# Designing an antibody Fv against D,D-heptose 1,7-bisphosphate phosphatase

The starting design is an antibody Fv modelled against a helix and the neighbouring loops and strand of D,D-heptose 1,7-bisphosphate phosphatase from Bacteroidota. All structures and binding outcomes here are computed, and none is measured.

Target sequence: MRPVLFIDRDGVVLQEPPTDFQIDSISKTSFVKGSISALAQIASSFDYYKVMVTNQDGLGTDSYPEETFFPFHNLMLRTLEGEGFVFDEMIIDRTFASENQPTRKPGTALLQHFFNTAQFDLTRSFVIGDRWSDIQLAKNLGCKAI

Starting design: VH: DVQLQESGPGLVKPSQSLSLTCSVTGYSINKYDTWNWIRQFPGNKLEWMGYIYYPTGIGYNPSLKNRVSITRDTSKNQFFLKLNSVTAEDTARYYCTRYEYNDRYWGQGTLVTVSA VL: DIVMTQSQKFMSTSVGDRVSITCKASQNIKGFLAWYQQKPGQSPKLLIYSASNRHTGVPDRFTGSGSGTDFTLTINNMKSEDLADYFCQQGLSLPYTFGAGTKLELK

Co-folded model of the target and the binder:
Amino acid sequence: MRPVLFIDRDGVVLQEPPTDFQIDSISKTSFVKGSISALAQIASSFDYYKVMVTNQDGLGTDSYPEETFFPFHNLMLRTLEGEGFVFDEMIIDRTFASENQPTRKPGTALLQHFFNTAQFDLTRSFVIGDRWSDIQLAKNLGCKAI
Amino acid sequence: DVQLQESGPGLVKPSQSLSLTCSVTGYSINKYDTWNWIRQFPGNKLEWMGYIYYPTGIGYNPSLKNRVSITRDTSKNQFFLKLNSVTAEDTARYYCTRYEYNDRYWGQGTLVTVSA
Amino acid sequence: DIVMTQSQKFMSTSVGDRVSITCKASQNIKGFLAWYQQKPGQSPKLLIYSASNRHTGVPDRFTGSGSGTDFTLTINNMKSEDLADYFCQQGLSLPYTFGAGTKLELK
Repeated sequence: MRPVLFIDRDGVVLQEPPTDFQIDSISKTSFVKGSISALAQIASSFDYYKVMVTNQDGLGTDSYPEETFFPFHNLMLRTLEGEGFVFDEMIIDRTFASENQPTRKPGTALLQHFFNTAQFDLTRSFVIGDRWSDIQLAKNLGCKAI
Repeated sequence: DVQLQESGPGLVKPSQSLSLTCSVTGYSINKYDTWNWIRQFPGNKLEWMGYIYYPTGIGYNPSLKNRVSITRDTSKNQFFLKLNSVTAEDTARYYCTRYEYNDRYWGQGTLVTVSA
Repeated sequence: DIVMTQSQKFMSTSVGDRVSITCKASQNIKGFLAWYQQKPGQSPKLLIYSASNRHTGVPDRFTGSGSGTDFTLTINNMKSEDLADYFCQQGLSLPYTFGAGTKLELK
């Protein structure tokens, strides 16, 4: 059984923009200090199943077009891959917070395949995030928070 | 150069499932692009059906009402379309595409006819 | 869904002409508009992305303009190889949607 590392994007890998919380251009963000080297070390030193879990309000709607999201998101992924880190899964909730959908963190509707399985050991797993929703997600998954 | 080629049965009976394969050469589908299916009806109307995105991302046209699924096999560098419960209205030329911000790569398209 | 309207299904033209093909969106799509060319028996080919940016290898006689709801593809000095169907496509929101196409024909 393999431990899982659940990693938030904004505030963990990429700095959030100060105004609208959308990373829709290169000029709005940079990597969080030390995140590239830390993730690279995790990938080289441990055998986690690595999962990105991120809330991206309105992605694919007129408020957050995919054509503005993917260029920098993909640059981030290529940068991490160049240092030896790849995600095994990527879980993106697109709903607005006001919709109160169970797919949005701390809800686990998109994560049900991690429960009650011989493949994953949630008791040895971690959620890495910078918000209350990430701490609550860890509780809801039955794993630890960092 | 990136090349995409569609393959699959050209004739499907109503109520059955349509299954197509997109074979990609010159580029790995295990990259950070969306890999899409688009169909063109008689009369030239184009409809975006959905995509698969590395590693597990999916986006589907709501008009297909969960009839569509898109999957991939990275070891074969292929991705797949399945469309369930087809009718004659699903008769179209089906294209697979690689969609980038400033670029689009299209296969040749394969005609699928839904007929008794 | 955003409806993309190309009001002219057919346009008659001659070699050397300036041709303008229009596309109207049912709501503001800002600059998220692509143009495609489709020749008989071929798949669509990207001409213009982001309303006005020519795709690599597209001749400079093709220009895209417009924003918001009204968009135009202009072909200056029309050539016989430009006889094709032309489609617009909005990239603002899912599902992506296309115009019904405009076919250029010789007079």

Numbering is sequential along each chain. H: and L: mark the binder's heavy and light chains, and unprefixed residues belong to the target.

CDR-H1 and CDR-H3 lie along the helix from Glu66 to Glu81, where H:Arg104 forms a salt bridge with Glu67. CDR-H2 reaches from that helix to the strand at Glu89 and Met90. The light chain covers the loop from Gly60 to Pro65 and the start of the helix.

## 1. L:L92V

L:L92V likely makes a far looser binder than the parent sequence. In CDR-L3, L:Leu92 packs against Asp62 and Pro65, and with valine no reliable pose emerges. A shorter side chain, branched near the backbone, may fit this loop poorly.

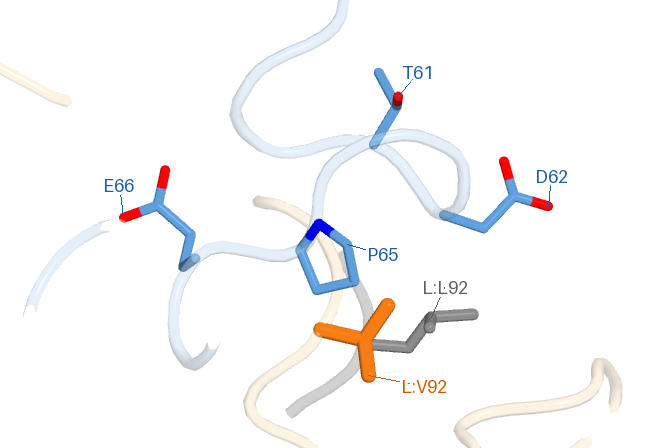
L:L92V beside Thr61, Asp62, Pro65 and Glu66, with the old side chain gray, the new one orange and target residues blue. Each close-up shows one of several predicted models, with close polar atoms joined by dashes; the description keeps to bonds found in a majority of the models.

## 2. L:L94F

With L:L94F present, the predicted hold on the target stays about the same. Like the CDR-L3 leucine, phenylalanine makes a backbone hydrogen bond with Gly60 and rests on Gly60 and Glu66; it also reaches Arg94. L:Tyr96 gains a hydrogen bond to Glu66 while H:Tyr99 loses its bond to Glu67, so the changes may cancel.

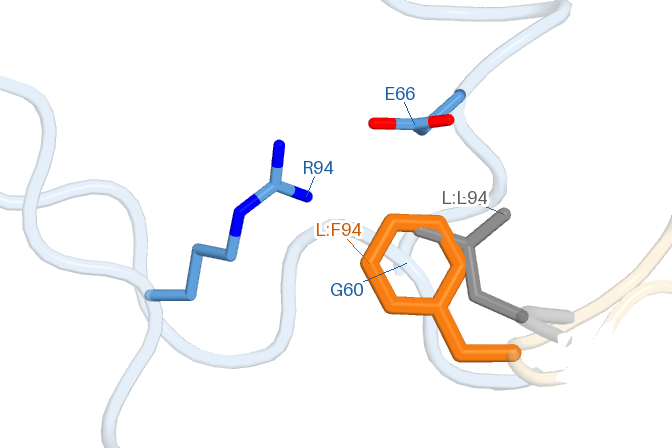
L:L94F with Gly60, Glu66 and Arg94.

## 3. L:L94G and L:Y96F

I'd call L:L94G with L:Y96F a heavy loser for predicted binding. The complex cannot be placed with confidence. Glycine removes the side chain covering Gly60 and Glu66, and phenylalanine removes the hydroxyl from a CDR-L3 tyrosine that only grazes Glu66 and Glu67. Either could be responsible.

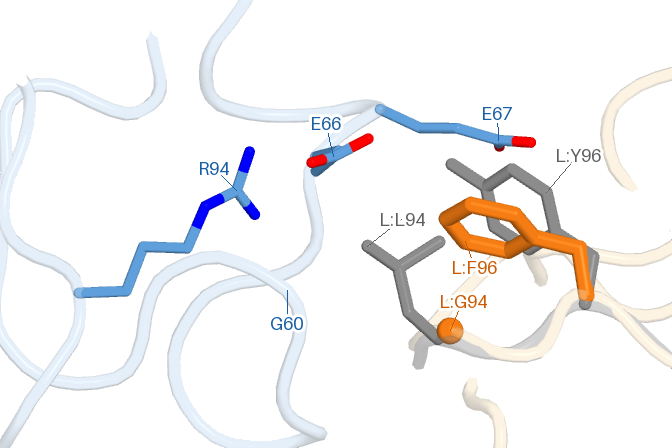
L:L94G and L:Y96F laid onto the earlier pose, with Gly60, Glu66, Glu67 and Arg94.

## 4. H:P55A

H:P55A helps computed binding and joins the parent sequence. The CDR-H2 proline lies against Asp88, Glu89 and Met90, whereas alanine makes no lasting contact. Instead, H:Tyr54 settles onto Glu89 and Met90 and H:Tyr53 reaches Ile92, though H:Thr56 leaves Glu89. Removing the rigid proline may let the loop seat its tyrosines better.

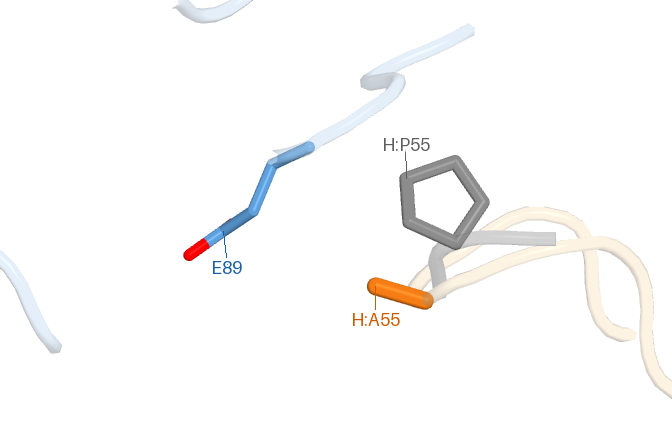
H:P55A near Glu89, with the old binder laid onto the new pose.

## 5. H:Y54T

H:Y54T likely loosens binding greatly relative to the parent sequence. The tyrosine spreads over Phe87, Glu89 and Met90. Threonine touches only Met90, and a new hydrogen bond to that residue's backbone apparently cannot replace the ring's broad packing.

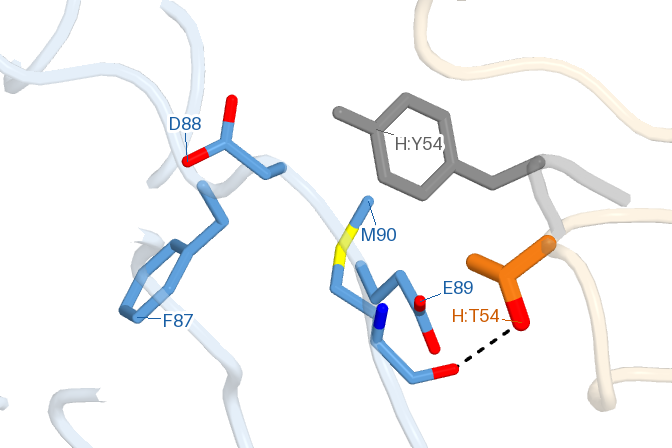
H:Y54T with Phe87, Asp88, Glu89 and Met90.

## 6. H:Y53F and L:S93T

Provided H:Y53F and L:S93T are both present, the hold is expected to loosen sharply. No dependable pose is found. H:Tyr53 sits against Phe70, His73, Met90 and Ile92 and hydrogen-bonds to Asn74, which the phenylalanine side chain cannot do. Threonine adds a branch where L:Ser93 meets Thr61. The two effects cannot be separated.

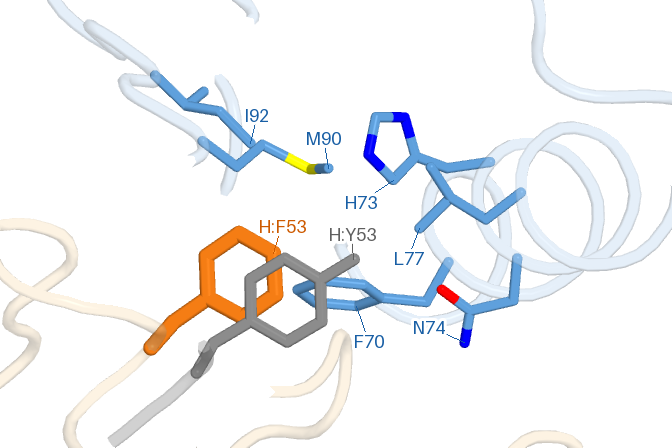
H:Y53F with Phe70, His73, Asn74, Leu77, Met90 and Ile92.

## 7. L:L94S

I'd call L:L94S a loser for modelled binding. Serine keeps the backbone bond with Gly60 but gives up the packing on Gly60 and Glu66, even as L:Tyr96 engages Glu66. Since phenylalanine is tolerated, this position seems to need hydrophobic bulk.

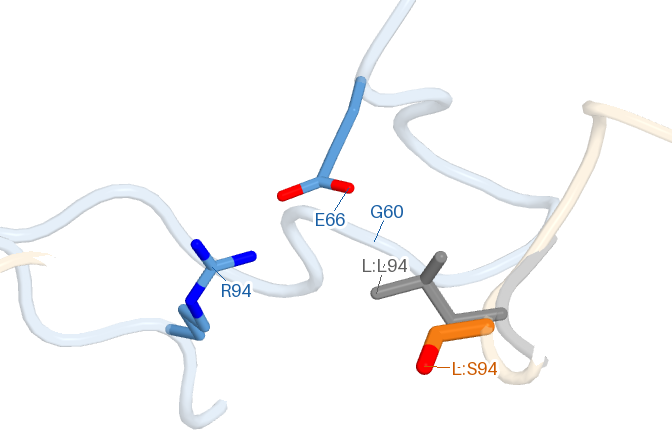
L:L94S with Gly60, Glu66 and Arg94.

## 8. L:L92H

L:L92H neither helps nor hurts predicted binding, so leucine stays. Histidine preserves the packing on Asp62 and Pro65 and adds a backbone hydrogen bond with Glu66. Other hydrogen bonds appear, but L:Ser93 and L:Leu94 lose packing on the target loop. Set beside valine, this suggests that reach and shape matter more here than hydrophobicity.

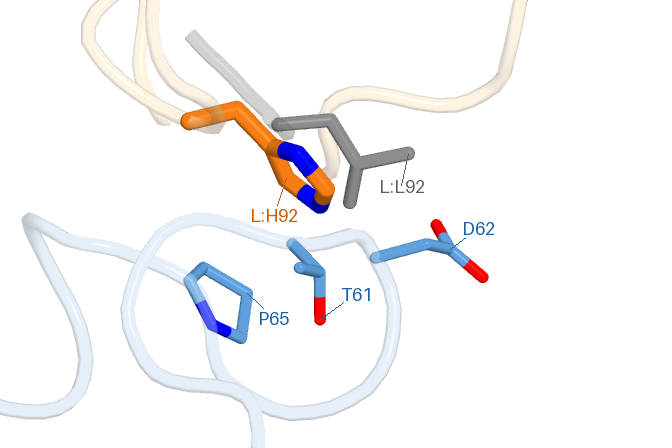
L:L92H with Thr61, Asp62 and Pro65.

## 9. H:Y54N

H:Y54N likely makes a much looser binder than the parent sequence. Asparagine still touches Glu89 and Met90 and bonds to the Met90 backbone, but it loses Phe87. As with threonine, a small polar group seems a poor substitute for the aromatic ring.

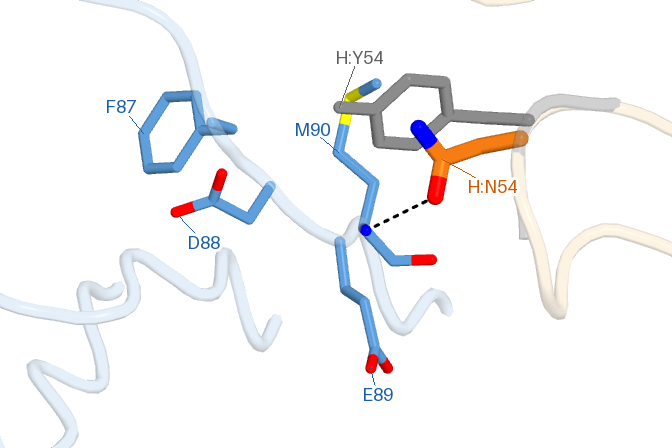
H:Y54N with Phe87, Asp88, Glu89 and Met90.

## 10. H:Y53H and H:T56S

With H:Y53H and H:T56S present, the predicted hold weakens greatly. The variant has no trustworthy pose. Histidine may be too short to fill the space between helix and strand while reaching Asn74. Serine drops a methyl group where H:Thr56 meets Ile91. This variant alone cannot apportion the loss.

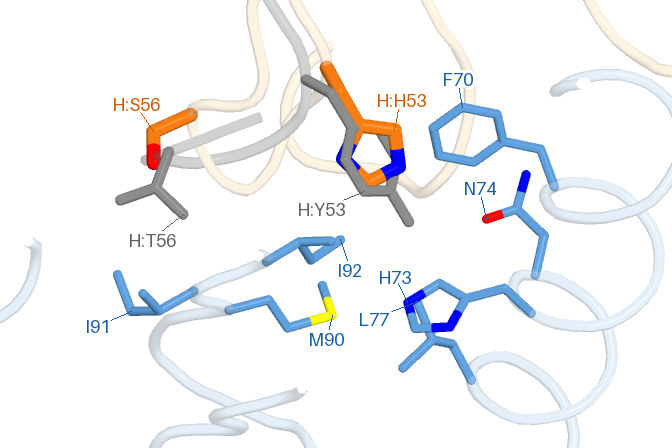
H:Y53H and H:T56S with Phe70, His73, Asn74, Leu77, Met90, Ile91 and Ile92.

## 11. H:Y51W and H:Y54N

I'd call H:Y51W with H:Y54N a big loser for computed binding. The placement becomes uncertain. In CDR-H2, H:Tyr51 hydrogen-bonds to Glu66 and Arg94, and tryptophan lacks its hydroxyl. However, H:Y54N is very costly alone, so little can be concluded about tryptophan.

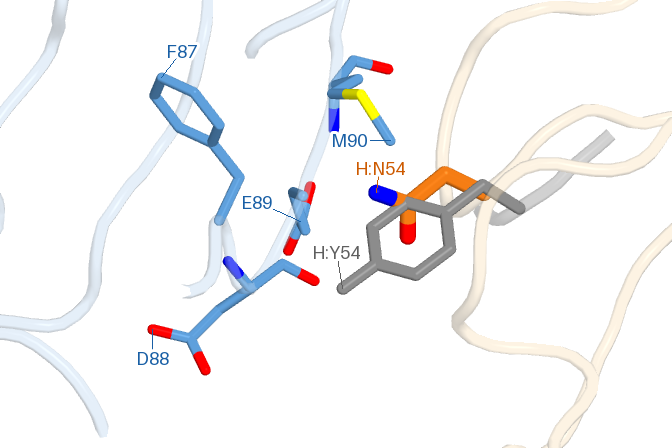
H:Y54N with Phe87, Asp88, Glu89 and Met90.

## 12. H:Y51P

H:Y51P hurts predicted binding. Proline keeps neither the bonds to Glu66 and Arg94 nor the packing on Glu66. The pose shifts, with H:Tyr53 losing Asn74 and Ile92 and H:Tyr54 losing Glu89. Both the missing tyrosine and proline's backbone constraint may contribute.

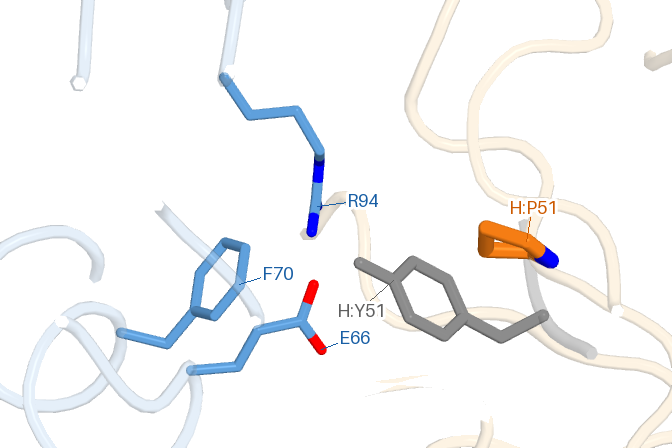
H:Y51P with Glu66, Phe70 and Arg94.

## 13. H:T56S

H:T56S likely leaves the binder neither tighter nor looser, and threonine stays. Serine retains the hydrogen bond to the Met90 backbone and loses the Ile91 packing, so the methyl seems dispensable. This points to H:Y53H as the main cost in variant 10.

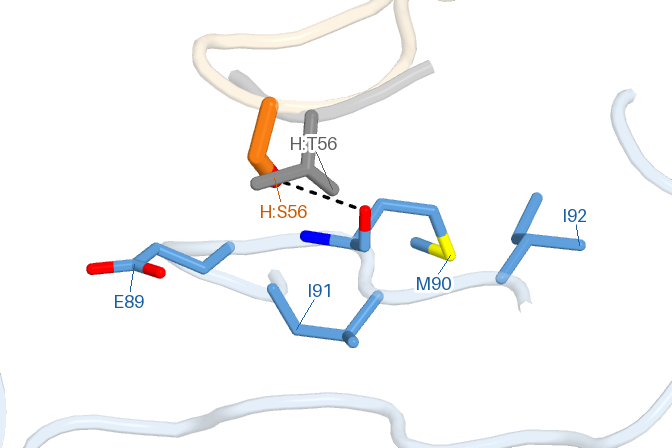
H:T56S with Glu89, Met90, Ile91 and Ile92.

## 14. L:Y96L

Provided L:Y96L is present, the hold is expected to loosen markedly. The tyrosine only brushes Glu66 and Glu67, leucine makes no stable contact, and H:Tyr54 slips off Glu89. These changes hardly explain so large a drop; the tyrosine may support the surrounding loops.

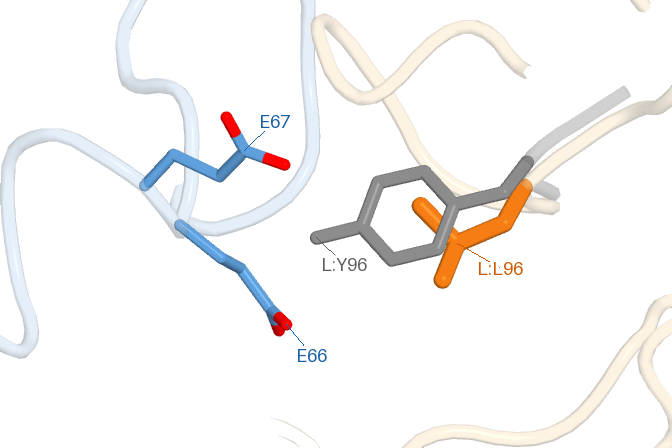
L:Y96L with Glu66 and Glu67.

## 15. H:Y32S and H:Y99H

I'd call H:Y32S with H:Y99H a loser for predicted binding. In CDR-H1, serine keeps the backbone bond to Asn74 and the contact with Leu77. In CDR-H3, histidine loses the tyrosine's hydrogen bond and packing on Glu67. That makes H:Y99H the likelier cause, though neither swap is tested alone.

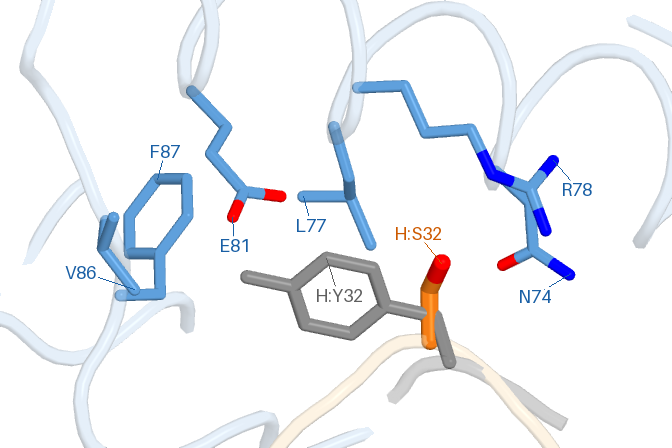
H:Y32S with Asn74, Leu77, Arg78, Glu81, Val86 and Phe87.

## 16. H:G57V and H:G59I

Together, H:G57V and H:G59I help modelled binding and join the parent sequence. The two CDR-H2 glycines offer the target almost nothing. Valine now packs on Met90 and Ile92, as H:Tyr53 releases Ile92, and isoleucine lies against Arg94. The added nonpolar surface plausibly fills empty space, but neither swap can be credited separately.

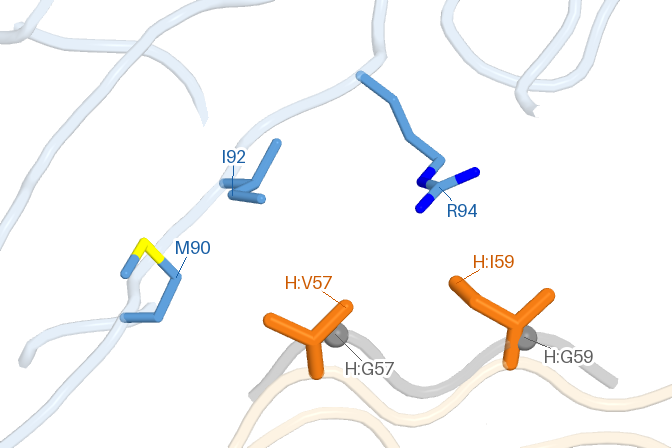
H:G57V and H:G59I with Met90, Ile92 and Arg94.

## 17. H:Y53P and H:R104L

H:Y53P with H:R104L likely makes a far looser binder than the parent sequence. The model cannot settle on a pose. Proline removes the ring that meets Phe70, His73 and Asn74, and leucine cannot form the salt bridge with Glu67. Either loss could matter.

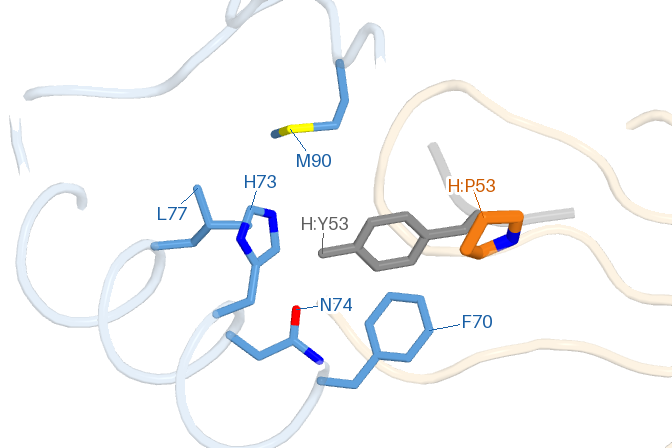
H:Y53P laid onto the earlier pose, with Phe70, His73, Asn74, Leu77 and Met90.

## The final design

The best design is variant 16, carrying H:P55A, H:G57V and H:G59I. It is predicted to bind far better than the start, with a confidently modelled interface.

Final design: VH: DVQLQESGPGLVKPSQSLSLTCSVTGYSINKYDTWNWIRQFPGNKLEWMGYIYYATVIIYNPSLKNRVSITRDTSKNQFFLKLNSVTAEDTARYYCTRYEYNDRYWGQGTLVTVSA VL: DIVMTQSQKFMSTSVGDRVSITCKASQNIKGFLAWYQQKPGQSPKLLIYSASNRHTGVPDRFTGSGSGTDFTLTINNMKSEDLADYFCQQGLSLPYTFGAGTKLELK

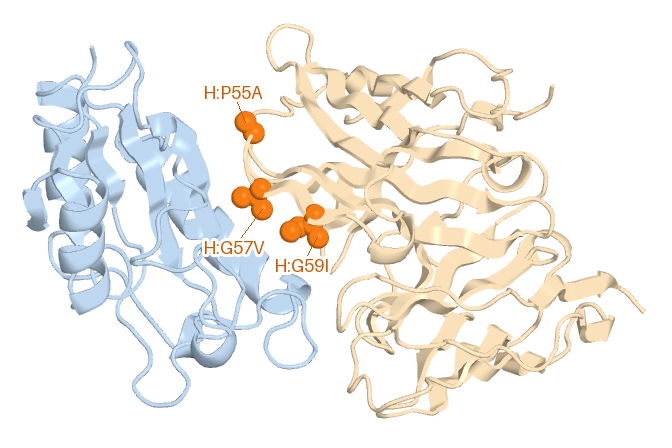
The final complex, with the target pale blue, the binder pale orange and side chains that differ from the start as orange spheres.

## What the target wants

The predictions favor broad CDR-H2 packing across the helix and strand. That means tyrosine at H:54 over Met90, alanine in place of proline at H:55, and the branched hydrophobic pair H:Val57 and H:Ile59 against Met90, Ile92 and Arg94. At H:56, either threonine or serine supplies the bond to the Met90 backbone.

Along the helix, they favor keeping H:Tyr51 at Glu66 and Arg94, and H:Tyr53 at Phe70, His73 and Asn74. H:Tyr99 and H:Arg104 suit the acidic Glu67, though they are only changed in paired swaps. In CDR-L3, they favor leucine or histidine at L:92, leucine or phenylalanine at L:94, and tyrosine at L:96 despite its light contact.

The swaps predicted to be worth avoiding include small polar residues at H:54 or L:94, valine at L:92, leucine at L:96 and proline at H:51. In these models, a new hydrogen bond does not make up for losing a well-seated large side chain.